# Mutating a minibinder against beta-SNAP

The target was N-ethylmaleimide-sensitive factor attachment protein, beta b, a vertebrate beta-SNAP. Its binding site was largely helical, combining a stretch rich in valine and cysteine with aromatic, polar and positively charged side chains.

Target sequence: CVCVCVCVCVCQVATNTMDNPLLKYNAKEYFFKASLCHFIVDELNAKLAIEKYEEMFPAFADSRECKLLKKLLDAHEEQNCEAFTEAVKEFDSISRLDQWLTTMLLRIKKTIQGDAGDLK

Starting minibinder, 89 residues: NIKLKIIRTLLASIEIIAASGDLNSPDVQSLLQQLGQLFFETTYQTLKELQEHNHDHDDDDDDDIEEVIKIKNRGLDIMFEIVPRALDQ

Here is the predicted structure of the unmutated complex.
Amino acid sequence: CVCVCVCVCVCQVATNTMDNPLLKYNAKEYFFKASLCHFIVDELNAKLAIEKYEEMFPAFADSRECKLLKKLLDAHEEQNCEAFTEAVKEFDSISRLDQWLTTMLLRIKKTIQGDAGDLK
Amino acid sequence: NIKLKIIRTLLASIEIIAASGDLNSPDVQSLLQQLGQLFFETTYQTLKELQEHNHDHDDDDDDDIEEVIKIKNRGLDIMFEIVPRALDQ
């Protein structure tokens, strides 16, 4: 899966940049995006990746991005489309989502419907 | 600056393969991963070397640092952009 190969490269960048004060705070954005790539694979991959990123960069654990990811995982595990959508709307009201994030979040949300009803 | 030429060439190779390869092919994925890992390791080592110059030499080192960071960030953007394209295939 291409998600896996991208995430391997991102983890390498993150590991290399944690020693550099100029670069390490940029890692929050890349951990957020990488976590969504893991989420495309499945819920367990996302959960394990987030735990790893929190260990590598403790400031990520306090971020709005990490808190959103945890809400999305909870909603996805419970097959709760409404909670998923509300969490995304709440995040978007403070920090505008770009096109890439919107595309990925929509794809993840659609897997709730597929899992719940075998609609595909 | 030979190191900058190397990382620019690696970036261009990643761009070409990402644009023209079958992103769902295991061979293409393996190649992108290997090129990506080499690219990001090379940018890291180049940045480390440039930043370890602690004498007040010249502004060329600062310009080179900015350029390597720009190239690294573009490489990350490319890697993330292939994900939705692969999923659409």

All structures and mutation outcomes here were computed by a predictive model rather than measured. Each design was made from, and compared with, the best sequence up to that point, called the parent sequence.

## Tyr44Ala

Tyr44Ala, in the binder's second helix, was predicted to be tolerated, with no gain, so the parent sequence stayed. Alanine still lay against target Asn16, and binder Glu41 gained a hydrogen bond to target Gln12. Tyrosine apparently supplied little that could not be made up.

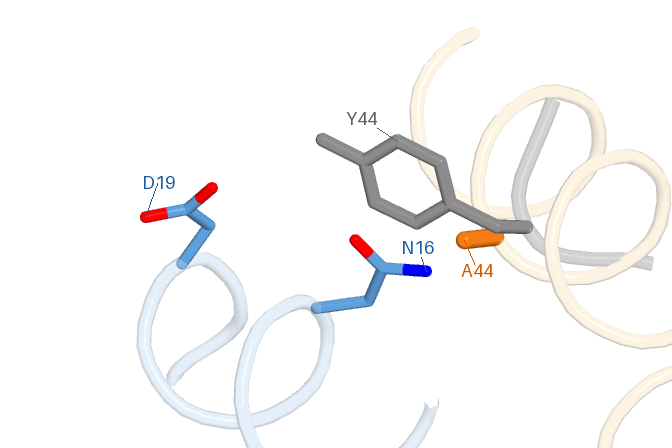
Tyr44Ala near target Asn16 and Asp19, with the old side chain in gray, the new one in orange and target residues in blue. Only one of the repeated predictions is pictured each time, with dashes for its possible hydrogen bonds; a bond that most other predictions lack is treated as absent in the text.

## Ala86Glu

In the third helix, Ala86Glu was predicted to be severely damaging and was dropped. Alanine had rested on target Val2; glutamate added a hydrogen bond to that residue's backbone and reached Cys1. However, binder Phe80 lost target Val6 and Tyr30, and binder Val83 lost target Cys37. Accommodating the larger side chain may have displaced the helix.

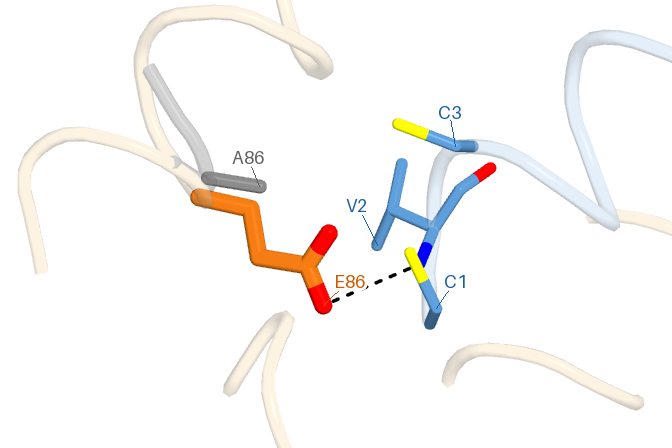
Ala86Glu beside target Cys1, Val2 and Cys3.

## Phe80Ile

Phe80Ile was predicted to be damaging. From the third helix, phenylalanine had touched target Val6, Val10, Tyr30, Lys33, Ala34, Cys37 and Trp100. Isoleucine kept only Lys33 and Trp100, including the backbone hydrogen bond to the latter. Its branching close to the backbone may have fitted this helical position poorly.

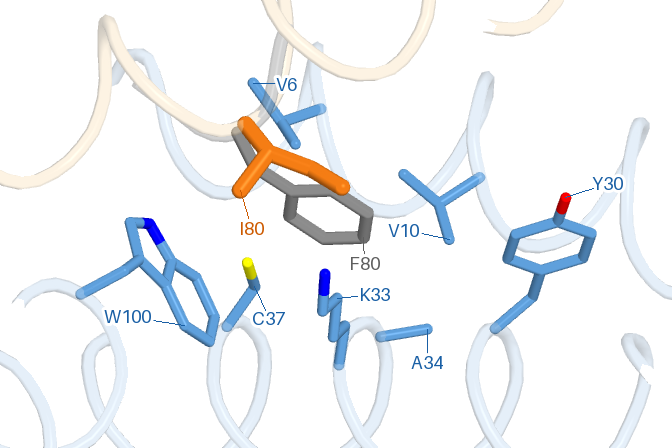
Phe80Ile among target Val6, Val10, Tyr30, Lys33 and Trp100.

## Leu76Tyr/Ile82Met

Together, the third-helix mutations Leu76Tyr/Ile82Met were predicted to be damaging. Leucine had bridged target Val13 and Tyr30, whereas tyrosine kept Tyr30 and exchanged Val13 for a hydrogen bond to Glu29. Methionine only grazed target Val2 and Val6, where isoleucine had sat closely, and binder Phe80 lost target Tyr30. Either mutation could have hurt by loosening hydrophobic packing.

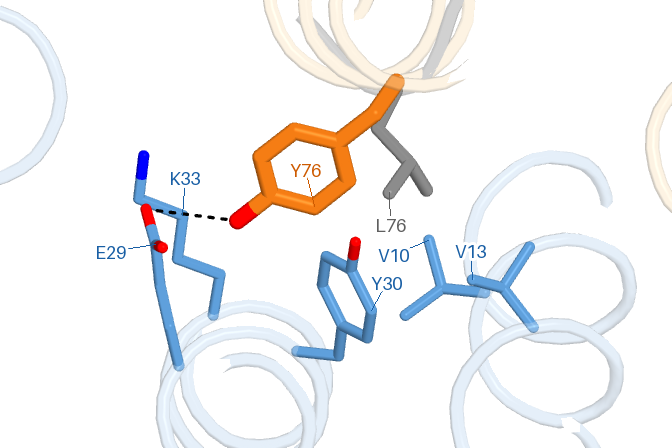
Leu76Tyr with target Val13, Glu29 and Tyr30.

## Phe80Ile/Val83Glu

The pair Phe80Ile/Val83Glu was predicted to be severely damaging. The binder could not be placed reliably, leaving no new contacts to interpret. Its Val83 had sat among target Val6, Cys37 and Met104. Since Phe80Ile alone did less harm, putting a charge into that nonpolar patch probably added to the damage.

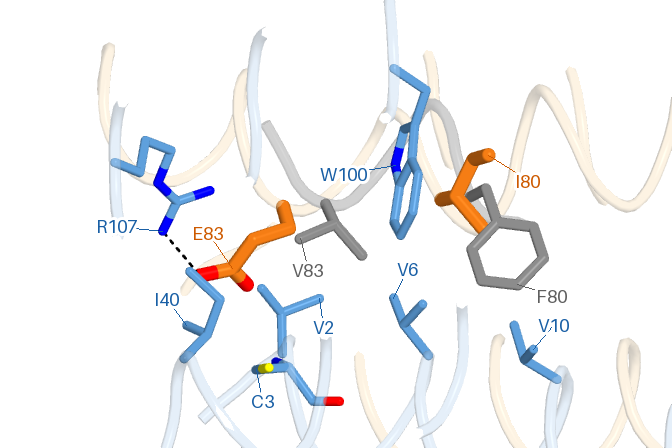
Phe80Ile/Val83Glu with target Cys3, Val6, Val10 and Trp100.

## Gln33Met/Phe80Met

Gln33Met/Phe80Met was predicted to be tolerated, but offered no advantage and was not kept. In the second helix, Met33 preserved glutamine's contacts with target Cys5 and Val8 and added Val4. Binder Met80 touched only target Lys33 and Trp100, just as isoleucine had. Its flexibility may have suited the position better, or Met33 may have compensated.

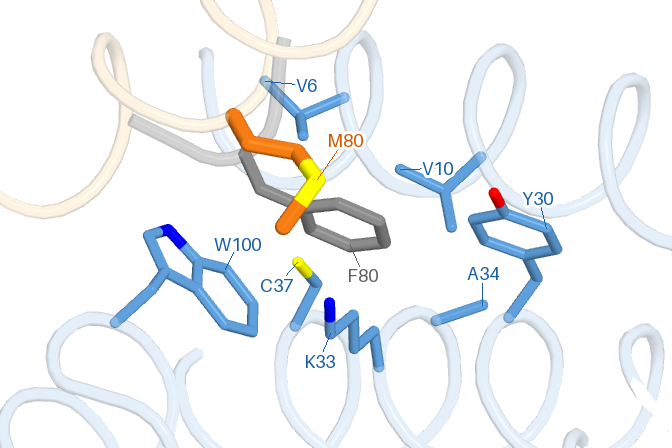
Phe80Met among target Val10, Tyr30, Lys33 and Trp100.

## Leu76Tyr/Asp88Glu

Combining Leu76Tyr with Asp88Glu was predicted to be damaging. Tyrosine again kept target Tyr30 but lost Val13, while glutamate, near the binder's end, gave up aspartate's salt bridge to target Arg107. A new hydrogen bond from binder Lys72 to target Tyr30 did not rescue the design. Suspicion fell on Leu76Tyr, common to two unfavorable pairs, although it was not isolated.

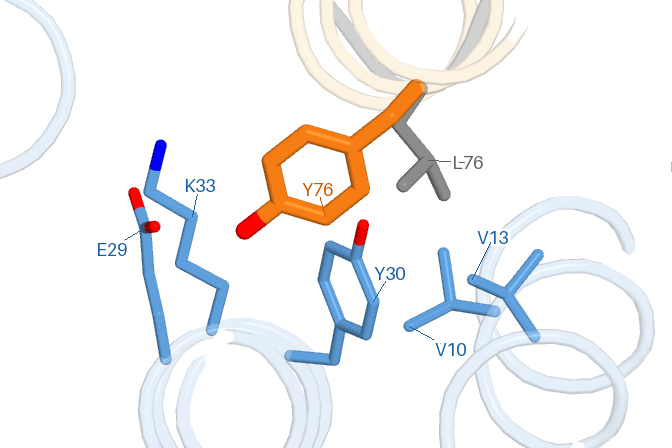
Leu76Tyr near target Val10, Val13 and Tyr30.

## Lys72Met/Phe80Leu

Lys72Met/Phe80Leu, both in the third helix, was predicted to be advantageous, and this design became the parent sequence. Lysine had made no lasting contact, whereas methionine brushed target Val13, Leu23 and Tyr30. Leucine covered less than phenylalanine but retained target Val10, Lys33 and Trp100. Elsewhere, binder Tyr44 gained hydrogen bonds to target Asn20 and the Asn16 backbone.

Leucine favors helices, and methionine may have suited the nonpolar edge of the site better than a charge did. Neither could be credited alone.

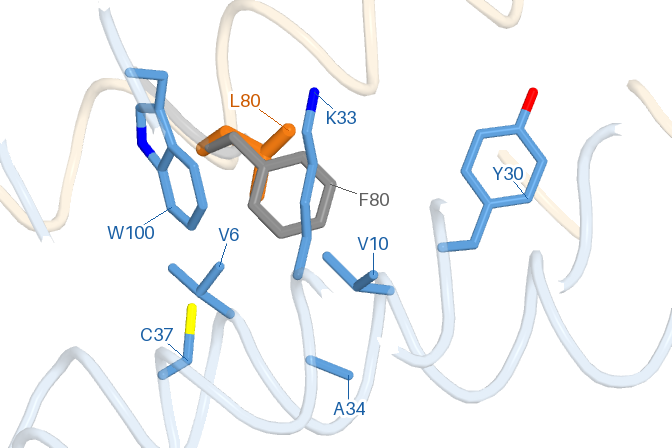
Phe80Leu among target Val10, Tyr30, Lys33 and Trp100.

## Val83Met

On the new parent sequence, Val83Met was predicted to be tolerated without benefit and was set aside. Valine touched target Cys3, Val6 and Met104; methionine also reached Cys37, Ile40 and Trp100. The patch apparently had room for a longer nonpolar side chain, but wider contact did not make a better design.

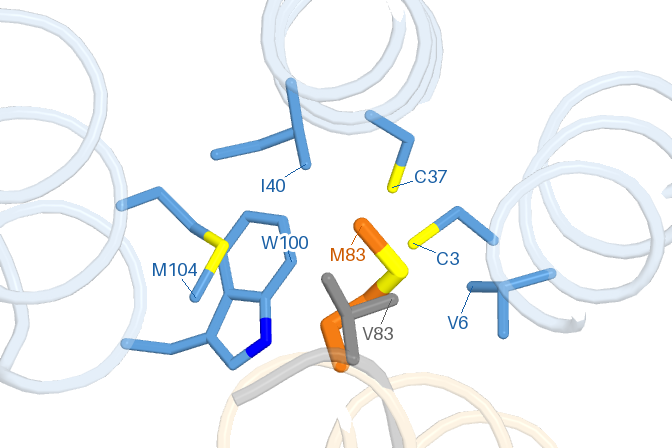
Val83Met surrounded by target Cys3, Val6, Cys37, Ile40, Trp100 and Met104.

## Gln37Tyr/Gln51Asn

The second-helix pair Gln37Tyr/Gln51Asn was predicted to be damaging. Tyrosine preserved the contacts with target Gln12 but lost Val8, as did binder Gln33. At position 51, the shorter asparagine lost glutamine's hydrogen bond to target Asn20 and scarcely reached Leu22. Both losses were plausible causes.

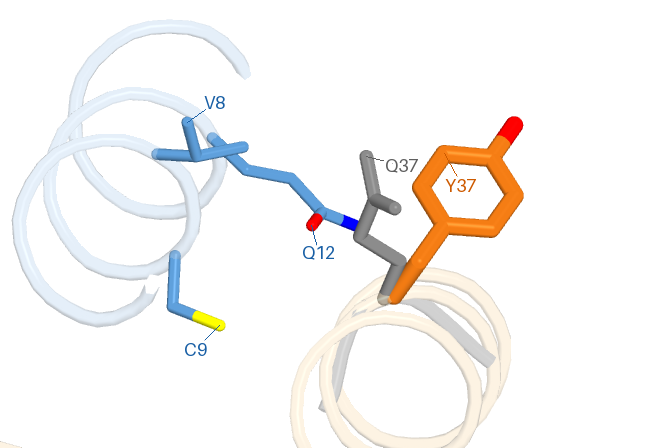
Gln37Tyr beside target Val8, Cys9 and Gln12.

## Leu80Glu/Pro84Ala

Leu80Glu/Pro84Ala was predicted to be tolerated, roughly matching the parent sequence without replacing it. Glutamate lost target Val10 but stayed against Trp100 and formed a salt bridge with Lys33. Alanine kept little of proline's contact with target Trp100, and binder Asp88 lost its salt bridge to target Arg107. The new charge pair, or alanine's preference for helices, may have offset these losses.

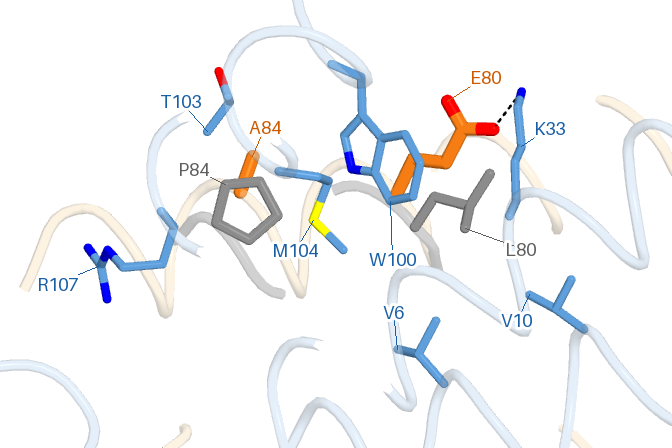
Leu80Glu/Pro84Ala with target Val10, Lys33, Trp100 and Arg107.

## Leu32Tyr

In the second helix, Leu32Tyr was predicted to be damaging. Leucine had only skimmed target Cys5, and tyrosine found no stable partner. Binder Gln33 and Gln37 both lost target Val8, and Gln37 lost its backbone hydrogen bond to target Gln12. The bulky ring may have disturbed how its neighbors met the target.

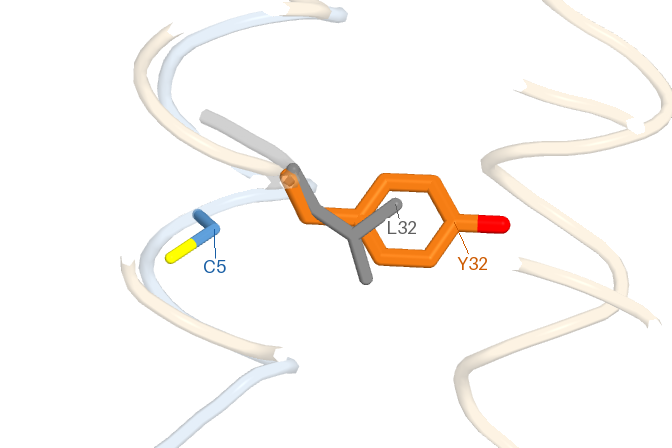
Leu32Tyr near target Cys5.

## Ala86Val

Ala86Val was predicted to be damaging. Valine sat more closely against target Val2 than alanine had, while distant binder Tyr44 lost its hydrogen bond to target Asn20. These contacts did not clearly explain the outcome, though together with Ala86Glu it suggested that a small residue fitted best.

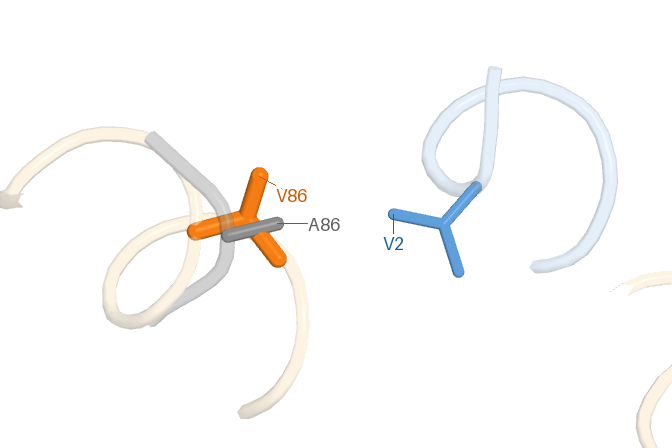
Ala86Val next to target Val2.

## Asp88Trp

Near the binder's C-terminus, Asp88Trp was predicted to be damaging. Tryptophan exchanged the salt bridge with target Arg107 for contact with Thr103, and binder Tyr44 again lost its hydrogen bond to target Asn20. A large hydrophobic ring may have been a poor match for this polar edge.

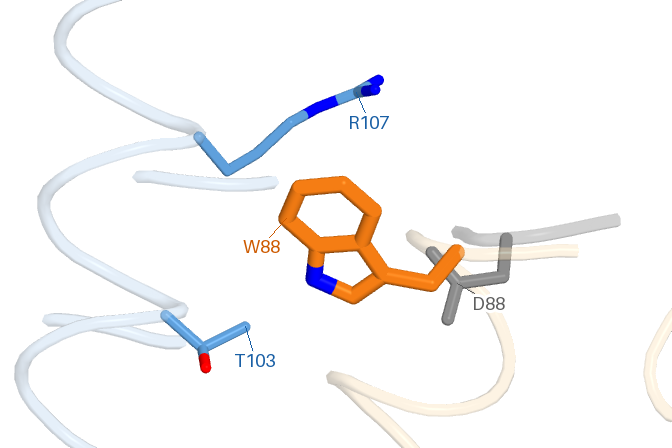
Asp88Trp with target Thr103 and Arg107.

## Tyr44Phe

Removing a hydroxyl group through Tyr44Phe was predicted to be advantageous, and the mutation joined the parent sequence. Tyrosine had hydrogen-bonded to target Asn20 and the Asn16 backbone. Phenylalanine gave up those bonds and settled against target Val13, Asn16 and Thr17, while binder Phe40 gained target Gln12. Hydrogen bonds must repay the cost of shedding water, so nonpolar packing may have been worth more here.

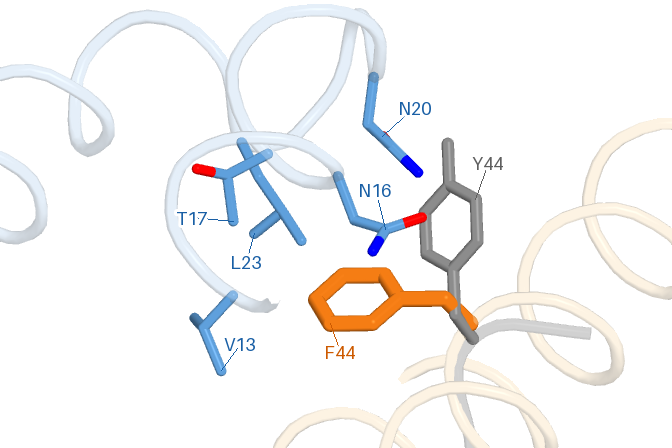
Tyr44Phe beside target Val13, Asn16, Thr17 and Asn20.

## Asp88Asn

Asp88Asn was predicted to be tolerated, with essentially no change, and the parent sequence stood. The salt bridge to target Arg107 disappeared, and asparagine made no persistent contact in its place. The bridge therefore seemed dispensable, which pointed to bulk or hydrophobicity as the likelier problem with tryptophan.

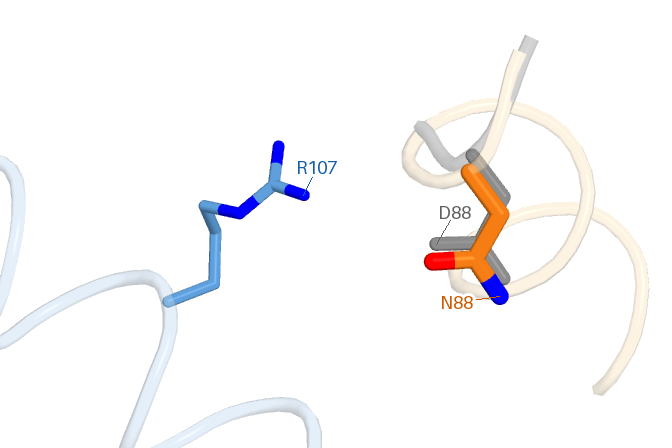
Asp88Asn near target Arg107.

## The resulting sequence

The best design carried Tyr44Phe/Lys72Met/Phe80Leu. It was predicted to be far better than the starting minibinder, and its interface was modelled with confidence.

Final sequence: NIKLKIIRTLLASIEIIAASGDLNSPDVQSLLQQLGQLFFETTFQTLKELQEHNHDHDDDDDDDIEEVIKIMNRGLDIMLEIVPRALDQ

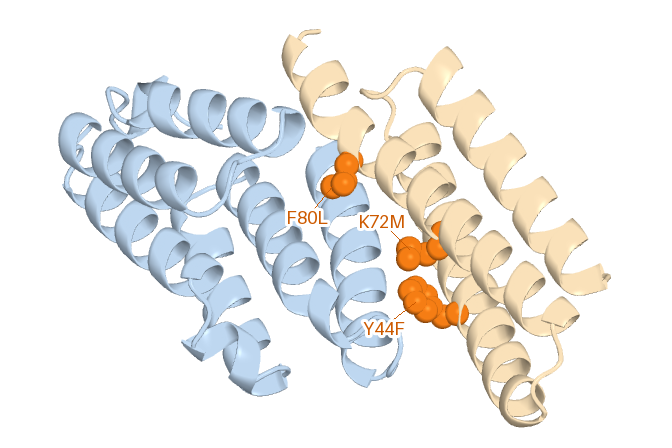
The whole final complex, with the target in pale blue, the binder in pale orange and the Tyr44Phe/Lys72Met/Phe80Leu side chains as orange spheres.

## What this target wanted from a binder

The predictions favored a mostly hydrophobic face built from two helices. On the second, binder Phe40 and Phe44 covered the area around target Val13, glutamines 29, 33 and 37 lined the target's N-terminal stretch, and Gln51 reached target Asn20. On the third, binder Leu76, Met79, Leu80, Ile82, Val83, Pro84 and Leu87 supplied nonpolar packing, with Leu80 favored in combination with Met72. Position 83 accepted valine or methionine, position 86 did best with alanine, and position 88 took a small polar residue with or without charge.

The predictions disfavored bulky aromatics at binder positions 32 and 88, isoleucine at 80, and valine or glutamate at 86. Tyrosine at 37 or 76, asparagine at 51 and glutamate at 83 also looked worth avoiding, though each was seen only in a pair. Overall, they favored side chains that fitted the available space over those that simply added contacts or hydrogen bonds.